A nanobody against a strand and helix of UDP-N-acetylglucosamine kinase

A site made of an exposed strand beside a helix poses a double problem. The strand's backbone needs hydrogen-bond partners in register, while the surrounding side chains mix hydrocarbon with positive charge. Here a nanobody meets such a site on a bacterial UDP-N-acetylglucosamine kinase. All structures and binding outcomes below are computed predictions, and none is measured in an assay.

Target: MSPNVYIVAGPNGAGKTTFAREFLPNYVKCLEFANADLIAEGISPFSPEQAAIRAGRLMIEQIHLLANRSSDFGFETTLAGKSYVRLLADLKSKDYRIYLYFL

Starting nanobody: QVQLQESGGGLVAAGGSLRLSCAASGNIFNILATGWYRQAPGKERELVASILIDGETDYADSVKGRFTISRDNAKNTVYLAMASLKPEDTAVYYCAAFALKWLGPNSNIGEIDIYWGQGTQVTVSS

This is the structural model for those sequences.
Amino acid sequence: MSPNVYIVAGPNGAGKTTFAREFLPNYVKCLEFANADLIAEGISPFSPEQAAIRAGRLMIEQIHLLANRSSDFGFETTLAGKSYVRLLADLKSKDYRIYLYFL
Amino acid sequence: QVQLQESGGGLVAAGGSLRLSCAASGNIFNILATGWYRQAPGKERELVASILIDGETDYADSVKGRFTISRDNAKNTVYLAMASLKPEDTAVYYCAAFALKWLGPNSNIGEIDIYWGQGTQVTVSS
Repeated sequence: MSPNVYIVAGPNGAGKTTFAREFLPNYVKCLEFANADLIAEGISPFSPEQAAIRAGRLMIEQIHLLANRSSDFGFETTLAGKSYVRLLADLKSKDYRIYLYFL
Repeated sequence: QVQLQESGGGLVAAGGSLRLSCAASGNIFNILATGWYRQAPGKERELVASILIDGETDYADSVKGRFTISRDNAKNTVYLAMASLKPEDTAVYYCAAFALKWLGPNSNIGEIDIYWGQGTQVTVSS
């Protein structure tokens, strides 16, 4: 049985995080969610730009850990300025089904 | 449902140039991104260049300034122009398309899949 990844995408202010928090646990029973913005909120008020960079790296590491365990998980597509191509290829190589939700 | 045909590989002397082509057919209107990968013997496949549907491009550090990815929408073809070629650029080059399959006629939900070409050999002699 192939594992699933749920990617939430849309314009800024479209409610991506609110949607993910309501949809994934309640509808598809997916409790694993990687979100760089949520990670950055917990890191530092002094340097929001530096917190966002570190949170993005931590989110990518979390995604790889979840994928290595074949766990279902979700994330927002907030990987600005980075190639999503390599991440998607890695997930497909691990037999993931990749779902994209546009808001 | 997306088919990719690569061409343009071959043997070239160091310092030379080649242009690879990747012609797409099938359900091409749902392609989100196209990338060029390469794989040398005994090495992992690596992304060397990508172009997103909005035209944004990205390059691996090892090819930046020497390789250029471009897209001709009229021909549904993505190109990789390779200049100042080095023996370490020797590899099989693969075109890959990341395409979205919508899960209904009015759905805001889709599935992303990757479609690979057959590969084209590039050999750079010293």

Numbering is sequential along each chain rather than following an antibody scheme, and all mutations are in the binder. Its CDR3 runs along the target strand from Arg97 to Phe102, while CDR2, framework residues and the base of CDR3 face the helix from Tyr84 to Lys92.

The first mutant is N108R/I109T. In CDR3, Asn108 hydrogen-bonds to the backbone of target Phe102, and Ile109 rests against target Tyr101. This variant is predicted to bind more weakly than the starting design. It has no reliable placement on the target. Threonine offers the ring less hydrocarbon, but the two effects cannot be separated.

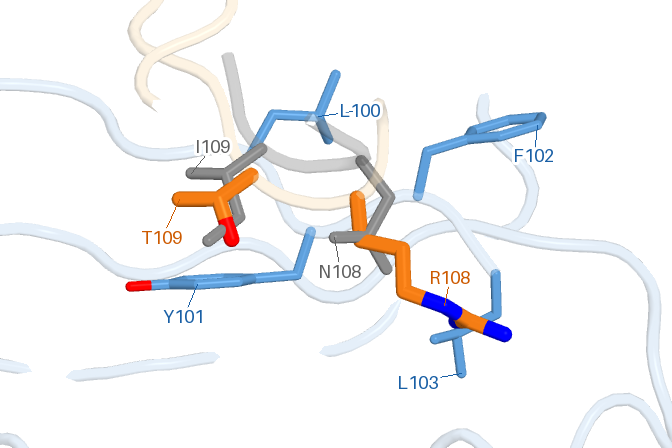
N108R/I109T near target Tyr101 and Phe102, with old side chains gray, new ones orange and target residues blue. These views use one predicted model apiece and draw its polar contacts as dashes; only those that persist from model to model count as bonds in the text.

G110A adds a methyl group where the CDR3 backbone pairs with target Leu100. For binding, it is predicted to be detrimental. No dependable complex emerges, perhaps because the loop in this sequence context relies on glycine's flexibility.

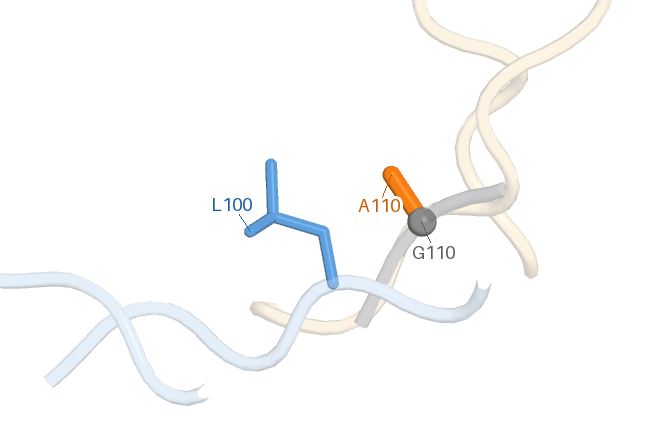
G110A beside target Leu100.

L100F/G110K/E111P changes that glycine again, with binder Leu100, which touches target Leu100 and Phe102, and Glu111, which forms a salt bridge with target Arg97. The set is likely detrimental relative to the start. Its placement is uncertain; proline removes the charge and constrains the backbone, though any of the mutations could contribute.

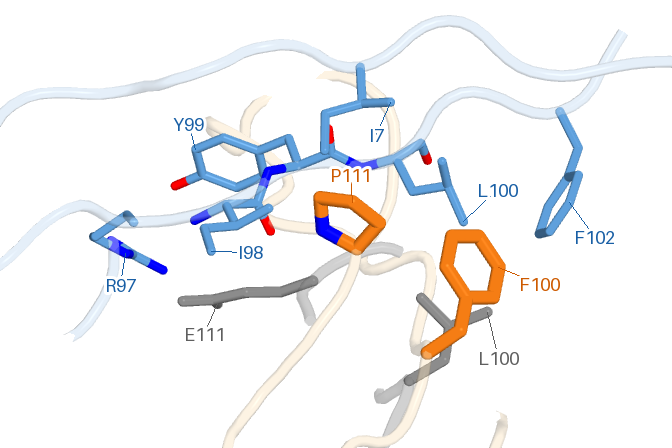
L100F and E111P, laid onto the earlier pose, near target Arg97, Tyr99, Leu100 and Phe102.

I53M alters a CDR2 residue with no lasting target contact. Modeling suggests a large gain in affinity, and this becomes the best design so far. Met53 has no lasting contact either, so the contacts leave the gain unexplained. An effect on loop shape is possible.

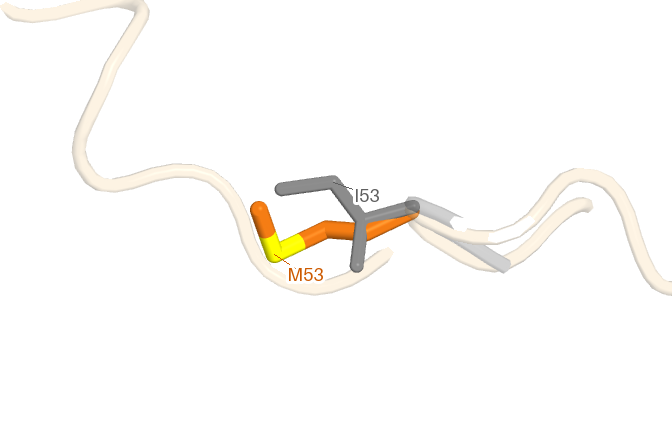
I53M, with no target residue near enough to draw.

L52F/F98K/L100E replaces CDR2 Leu52, against target Val85; CDR3 Phe98, covering target Val85, Leu88 and Ala89; and binder Leu100, against target Leu100. With these applied, binding is expected to be much reduced. The complex becomes undefined, plausibly because charges are costly to bury on nonpolar surface.

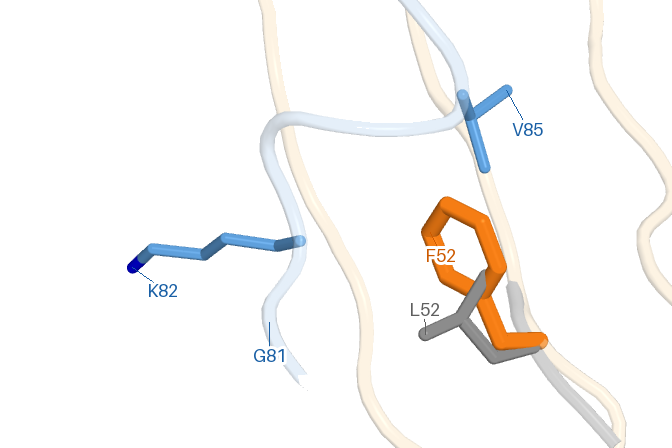
L52F, laid onto the earlier pose, near target Gly81, Lys82 and Val85.

S50I/G110E enlarges CDR2 Ser50, which touches target Val85, and charges the glycine paired with target Leu100. Under this pair, predicted affinity falls steeply. No convincing arrangement is found, and crowding at either position could be responsible.

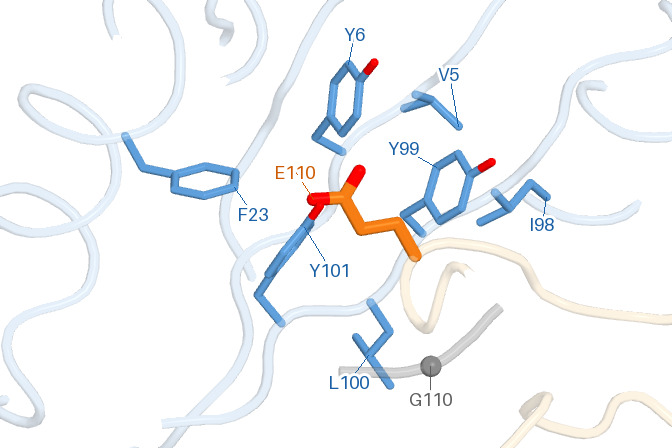
G110E, laid onto the earlier pose, near target Phe23, Tyr99, Leu100 and Tyr101.

E111I replaces the glutamate that pairs with target Arg97 and lies along target Tyr99. This variant is expected to bind far more weakly than the best design so far. It cannot be placed reliably. Isoleucine suits strands but cannot complement arginine's charge, which suggests that the salt bridge matters.

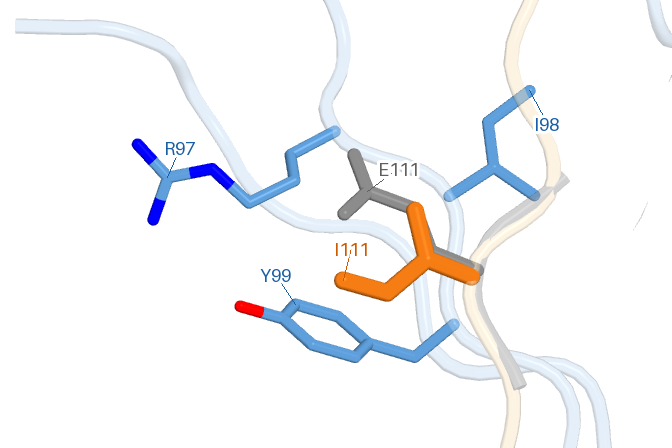
E111I near target Arg97 and Tyr99.

I109D exchanges the side chain resting on target Tyr101. For binding, it is predicted to be strongly detrimental. The binder has no settled position, probably because a short carboxylate is a poor substitute for hydrocarbon against an aromatic ring.

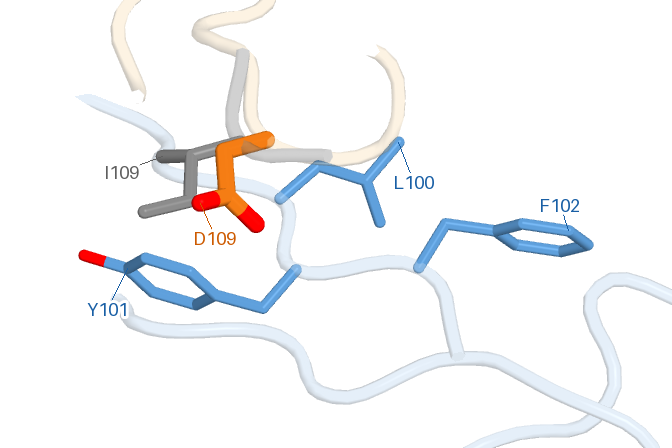
I109D near target Tyr101.

M53S/I112L changes the noncontacting methionine and CDR3 Ile112, which sits among target Leu88, Ile98 and Leu100 and pairs with the backbone of Ile98. It is likely detrimental relative to the best design so far. Leu112 keeps these contacts and Ser53 makes none steadily. Suspicion falls on losing methionine, although that change is not isolated.

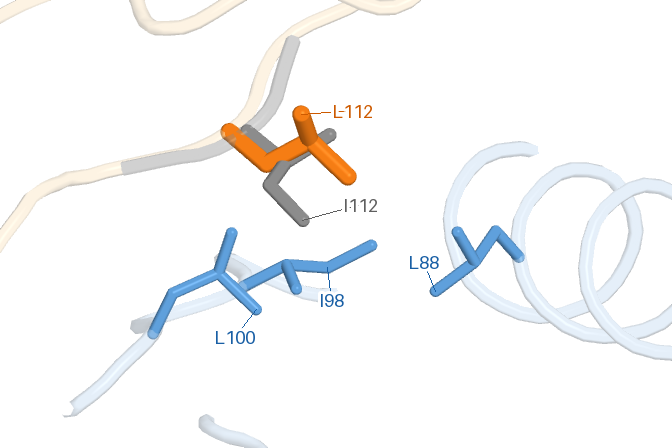
I112L among target Leu88, Ile98 and Leu100.

S50T/Y59H/G110L alters Ser50 against target Val85, CDR2 Tyr59, which grazes target Arg86, and Gly110 opposite target Leu100. Modeling suggests a large loss of affinity. No trustworthy complex results; leucine may be too bulky for the paired strand, but the other mutations could share the blame.

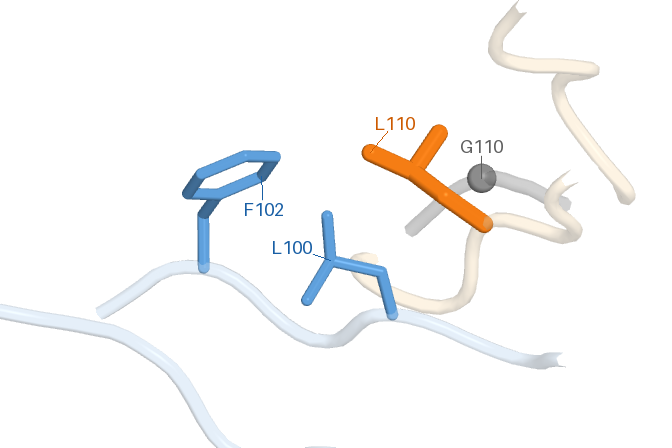
G110L near target Leu100 and Phe102.

D58E/I112F lengthens CDR2 Asp58, which touches target Lys82 and forms a salt bridge with target Arg86, and replaces Ile112 between helix and strand. With both applied, computed binding is much reduced. The docking becomes uncertain. Each mutation preserves chemical character, so size or shape is the likelier difficulty.

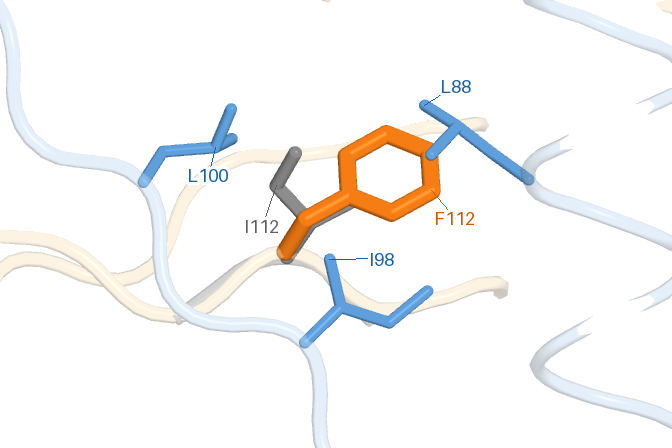
I112F among target Leu88, Ile98 and Leu100.

L52G/N108R/I112L removes the leucine side chain against target Val85, replaces the asparagine bonded to target Phe102, and again puts leucine in the hollow by target Leu88. Under this set, predicted affinity rises, giving a new best design so far that retains Met53. Arg108 keeps the backbone pairing and reaches target Leu103, while Leu112 keeps its predecessor's contacts. Gly52 only brushes target Tyr84, but the backbones of binder Leu32 and Leu47 now bond to target Tyr84 and Arg86 respectively, and binder Ala33 meets Val85. Binder Tyr37 leaves target Ala89, and the Asp58 salt bridge opens. Glycine may let the helix settle differently, though no mutation can be credited alone.

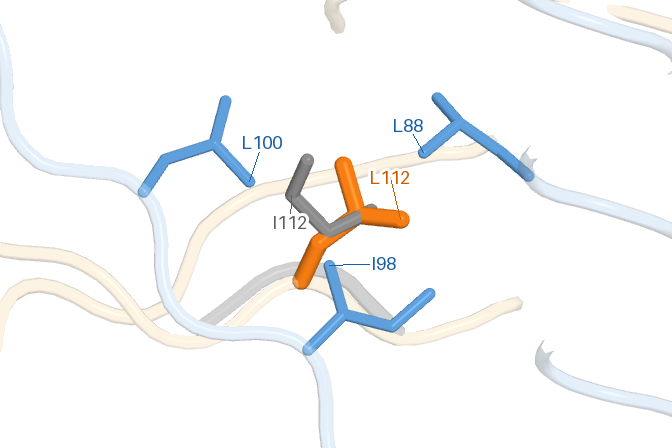
I112L near target Leu88, Ile98 and Leu100.

D58Y/R108M/E111L removes the charges from Asp58 beside target Lys82, Arg108 beside target Leu103, and Glu111 opposite target Arg97. This variant is predicted to bind far more weakly than the best design so far. Tyr58 hydrogen-bonds to target Arg86 and Met108 keeps the backbone pairing, but several contacts elsewhere lapse. Leu111 touches Arg97 without a salt bridge, a loss that echoes E111I.

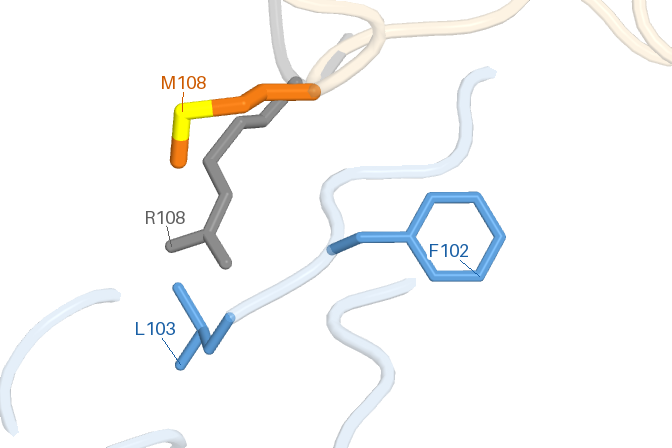
R108M near target Phe102 and Leu103.

L112F enlarges the side chain lodged among target Leu88, Ile98 and Leu100. For binding, it is predicted to be detrimental. The ring keeps those neighbors and reaches target Lys92, and the Asp58 salt bridge returns, but hydrogen bonds to target Gly81, Tyr84 and Arg86 disappear. The extra bulk may shift the binder against the helix.

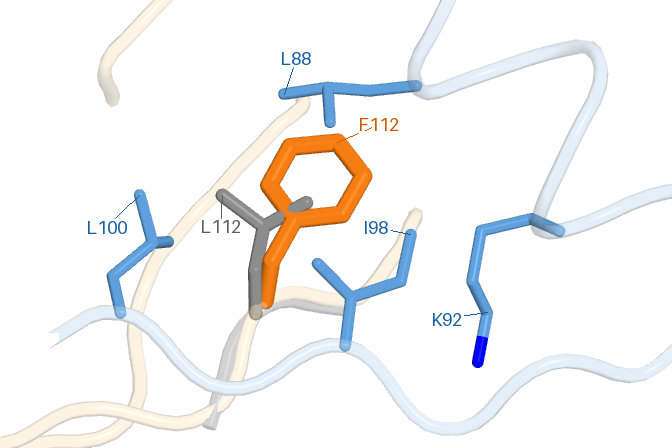
L112F among target Leu88, Lys92, Ile98 and Leu100.

G52D/F98Y changes the glycine near target Tyr84 and the phenylalanine over target Val85, Leu88 and Ala89. It is likely detrimental relative to the best design so far. Binder Tyr98 covers the same patch, Asp52 hydrogen-bonds to Tyr84, and Asp58 regains its salt bridge. However, the backbone bonds from binder Leu32, Leu47 and Met53 to the helix are lost, apparently a poor exchange.

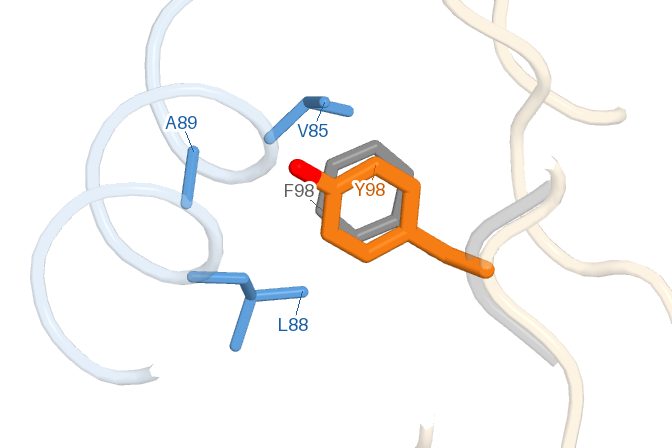
F98Y against target Val85, Leu88 and Ala89.

L32P/L100F/R108G alters CDR1 Leu32, whose backbone bonds to target Tyr84; binder Leu100, against target Leu100 and Phe102; and Arg108, beside target Leu103. Modeling suggests a large loss of affinity. Pro32 scarcely reaches Tyr84, binder Phe100 misses Phe102, and Gly108 keeps only the backbone pairing. Further helix contacts vanish, so the damage is probably spread across the interface.

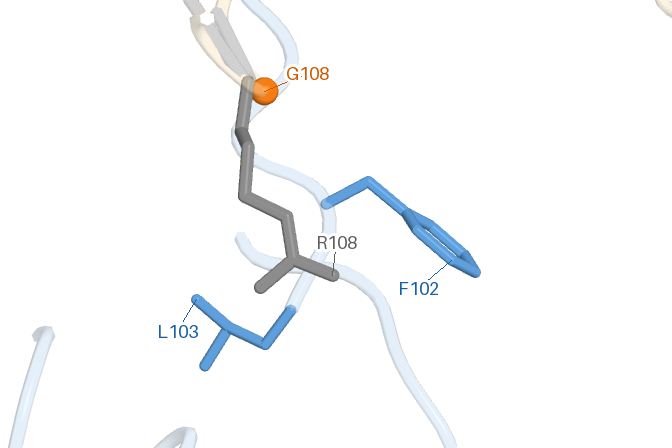
R108G near target Phe102 and Leu103.

A99Y/G110A changes CDR3 Ala99, which has no lasting target contact, and the glycine paired with target Leu100. With both applied, binding is expected to be enhanced, and the mutant becomes the best design so far. Ala110 keeps the pairing, and binder Tyr99 makes no steady contact. Binder Leu32 now leans against target Tyr84, which loses its bonds to the backbones of Leu32 and Met53, and the Asp58 salt bridge returns. Since G110A alone fared worse earlier, the tyrosine or the intervening mutations may help the loop accommodate alanine.

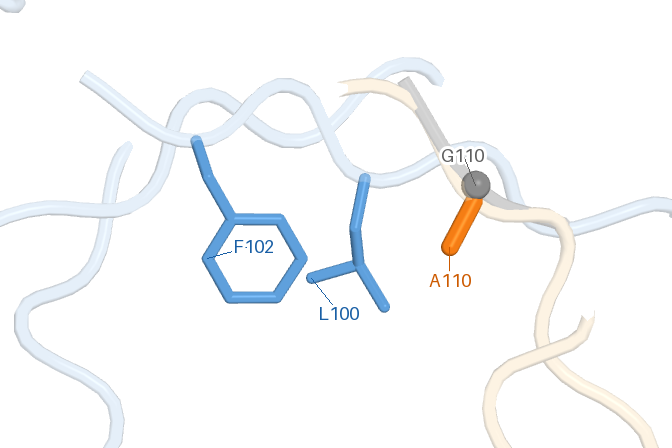
G110A near target Leu100 and Phe102.

F98Y/S107G/I109V changes Phe98 on the target helix, the noncontacting CDR3 Ser107, and Ile109 against target Tyr101. Under this set, predicted affinity falls. Binder Tyr98 and Val109 keep their partners and Gly107 gains none; binder Leu103 reaches target Tyr99, while Arg108 no longer lies against target Phe102. These small differences do not identify a cause.

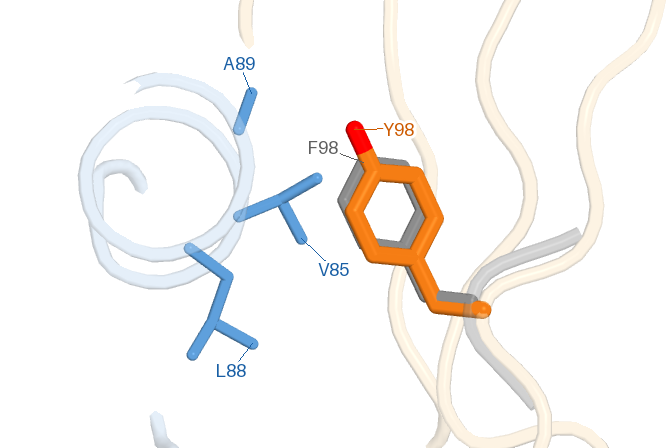
F98Y near target Val85, Leu88 and Ala89.

R108Y/L112I replaces the arginine against target Phe102 and restores isoleucine among target Leu88, Ile98 and Leu100. This variant is predicted to bind more weakly than the best design so far. Backbone pairing survives, Ile112 keeps the same neighbors and binder Leu103 meets target Tyr99. Neither Tyr108 nor binder Leu100 rests against Phe102, however, and leaving that ring less covered may account for the decline.

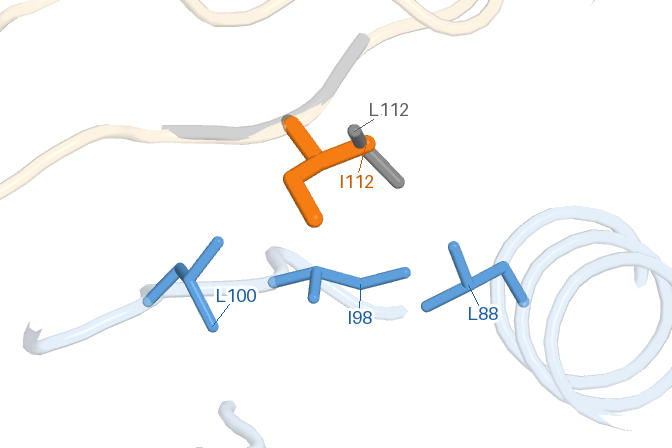
L112I among target Leu88, Ile98 and Leu100.

The best design overall carries L52G/I53M/A99Y/N108R/G110A/I112L. It is predicted to bind far better than the start, with a confidently modeled interface.

Final nanobody: QVQLQESGGGLVAAGGSLRLSCAASGNIFNILATGWYRQAPGKERELVASIGMDGETDYADSVKGRFTISRDNAKNTVYLAMASLKPEDTAVYYCAAFYLKWLGPNSRIAELDIYWGQGTQVTVSS

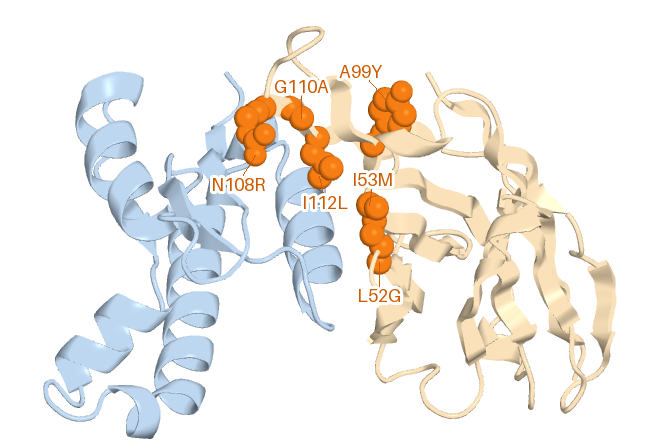
The final complex, target pale blue and binder pale orange, with side chains that differ from the start as orange spheres.

The predictions favor a CDR3 whose positions 108, 110 and 112 pair with the backbones of target Phe102, Leu100 and Ile98. Along that strand, the preferred binder has arginine at 108, isoleucine at 109 against target Tyr101, a small residue at 110 and leucine at 112. Glu111 complements target Arg97, as Asp113 and Asp58 do target Lys92 and Arg86. Phe98 covers the helix's nonpolar face, and binder Leu100 and Trp102 cover target Phe102. Methionine at 53 is favored for reasons the contacts do not reveal, while the support for binder Gly52, Tyr99, Arg108, Ala110 and Leu112 comes from combinations.

The predictions disfavor charge at 109, removal of the acid at 111 and an aromatic ring at 112. Large residues at 110 and replacements of binder Ser50, Phe98 or Leu100 also accompany predicted losses, though always alongside other mutations. The favored binder keeps strand pairing, nonpolar fit and charge complementarity together, since an added contact in one place can cost others across the interface.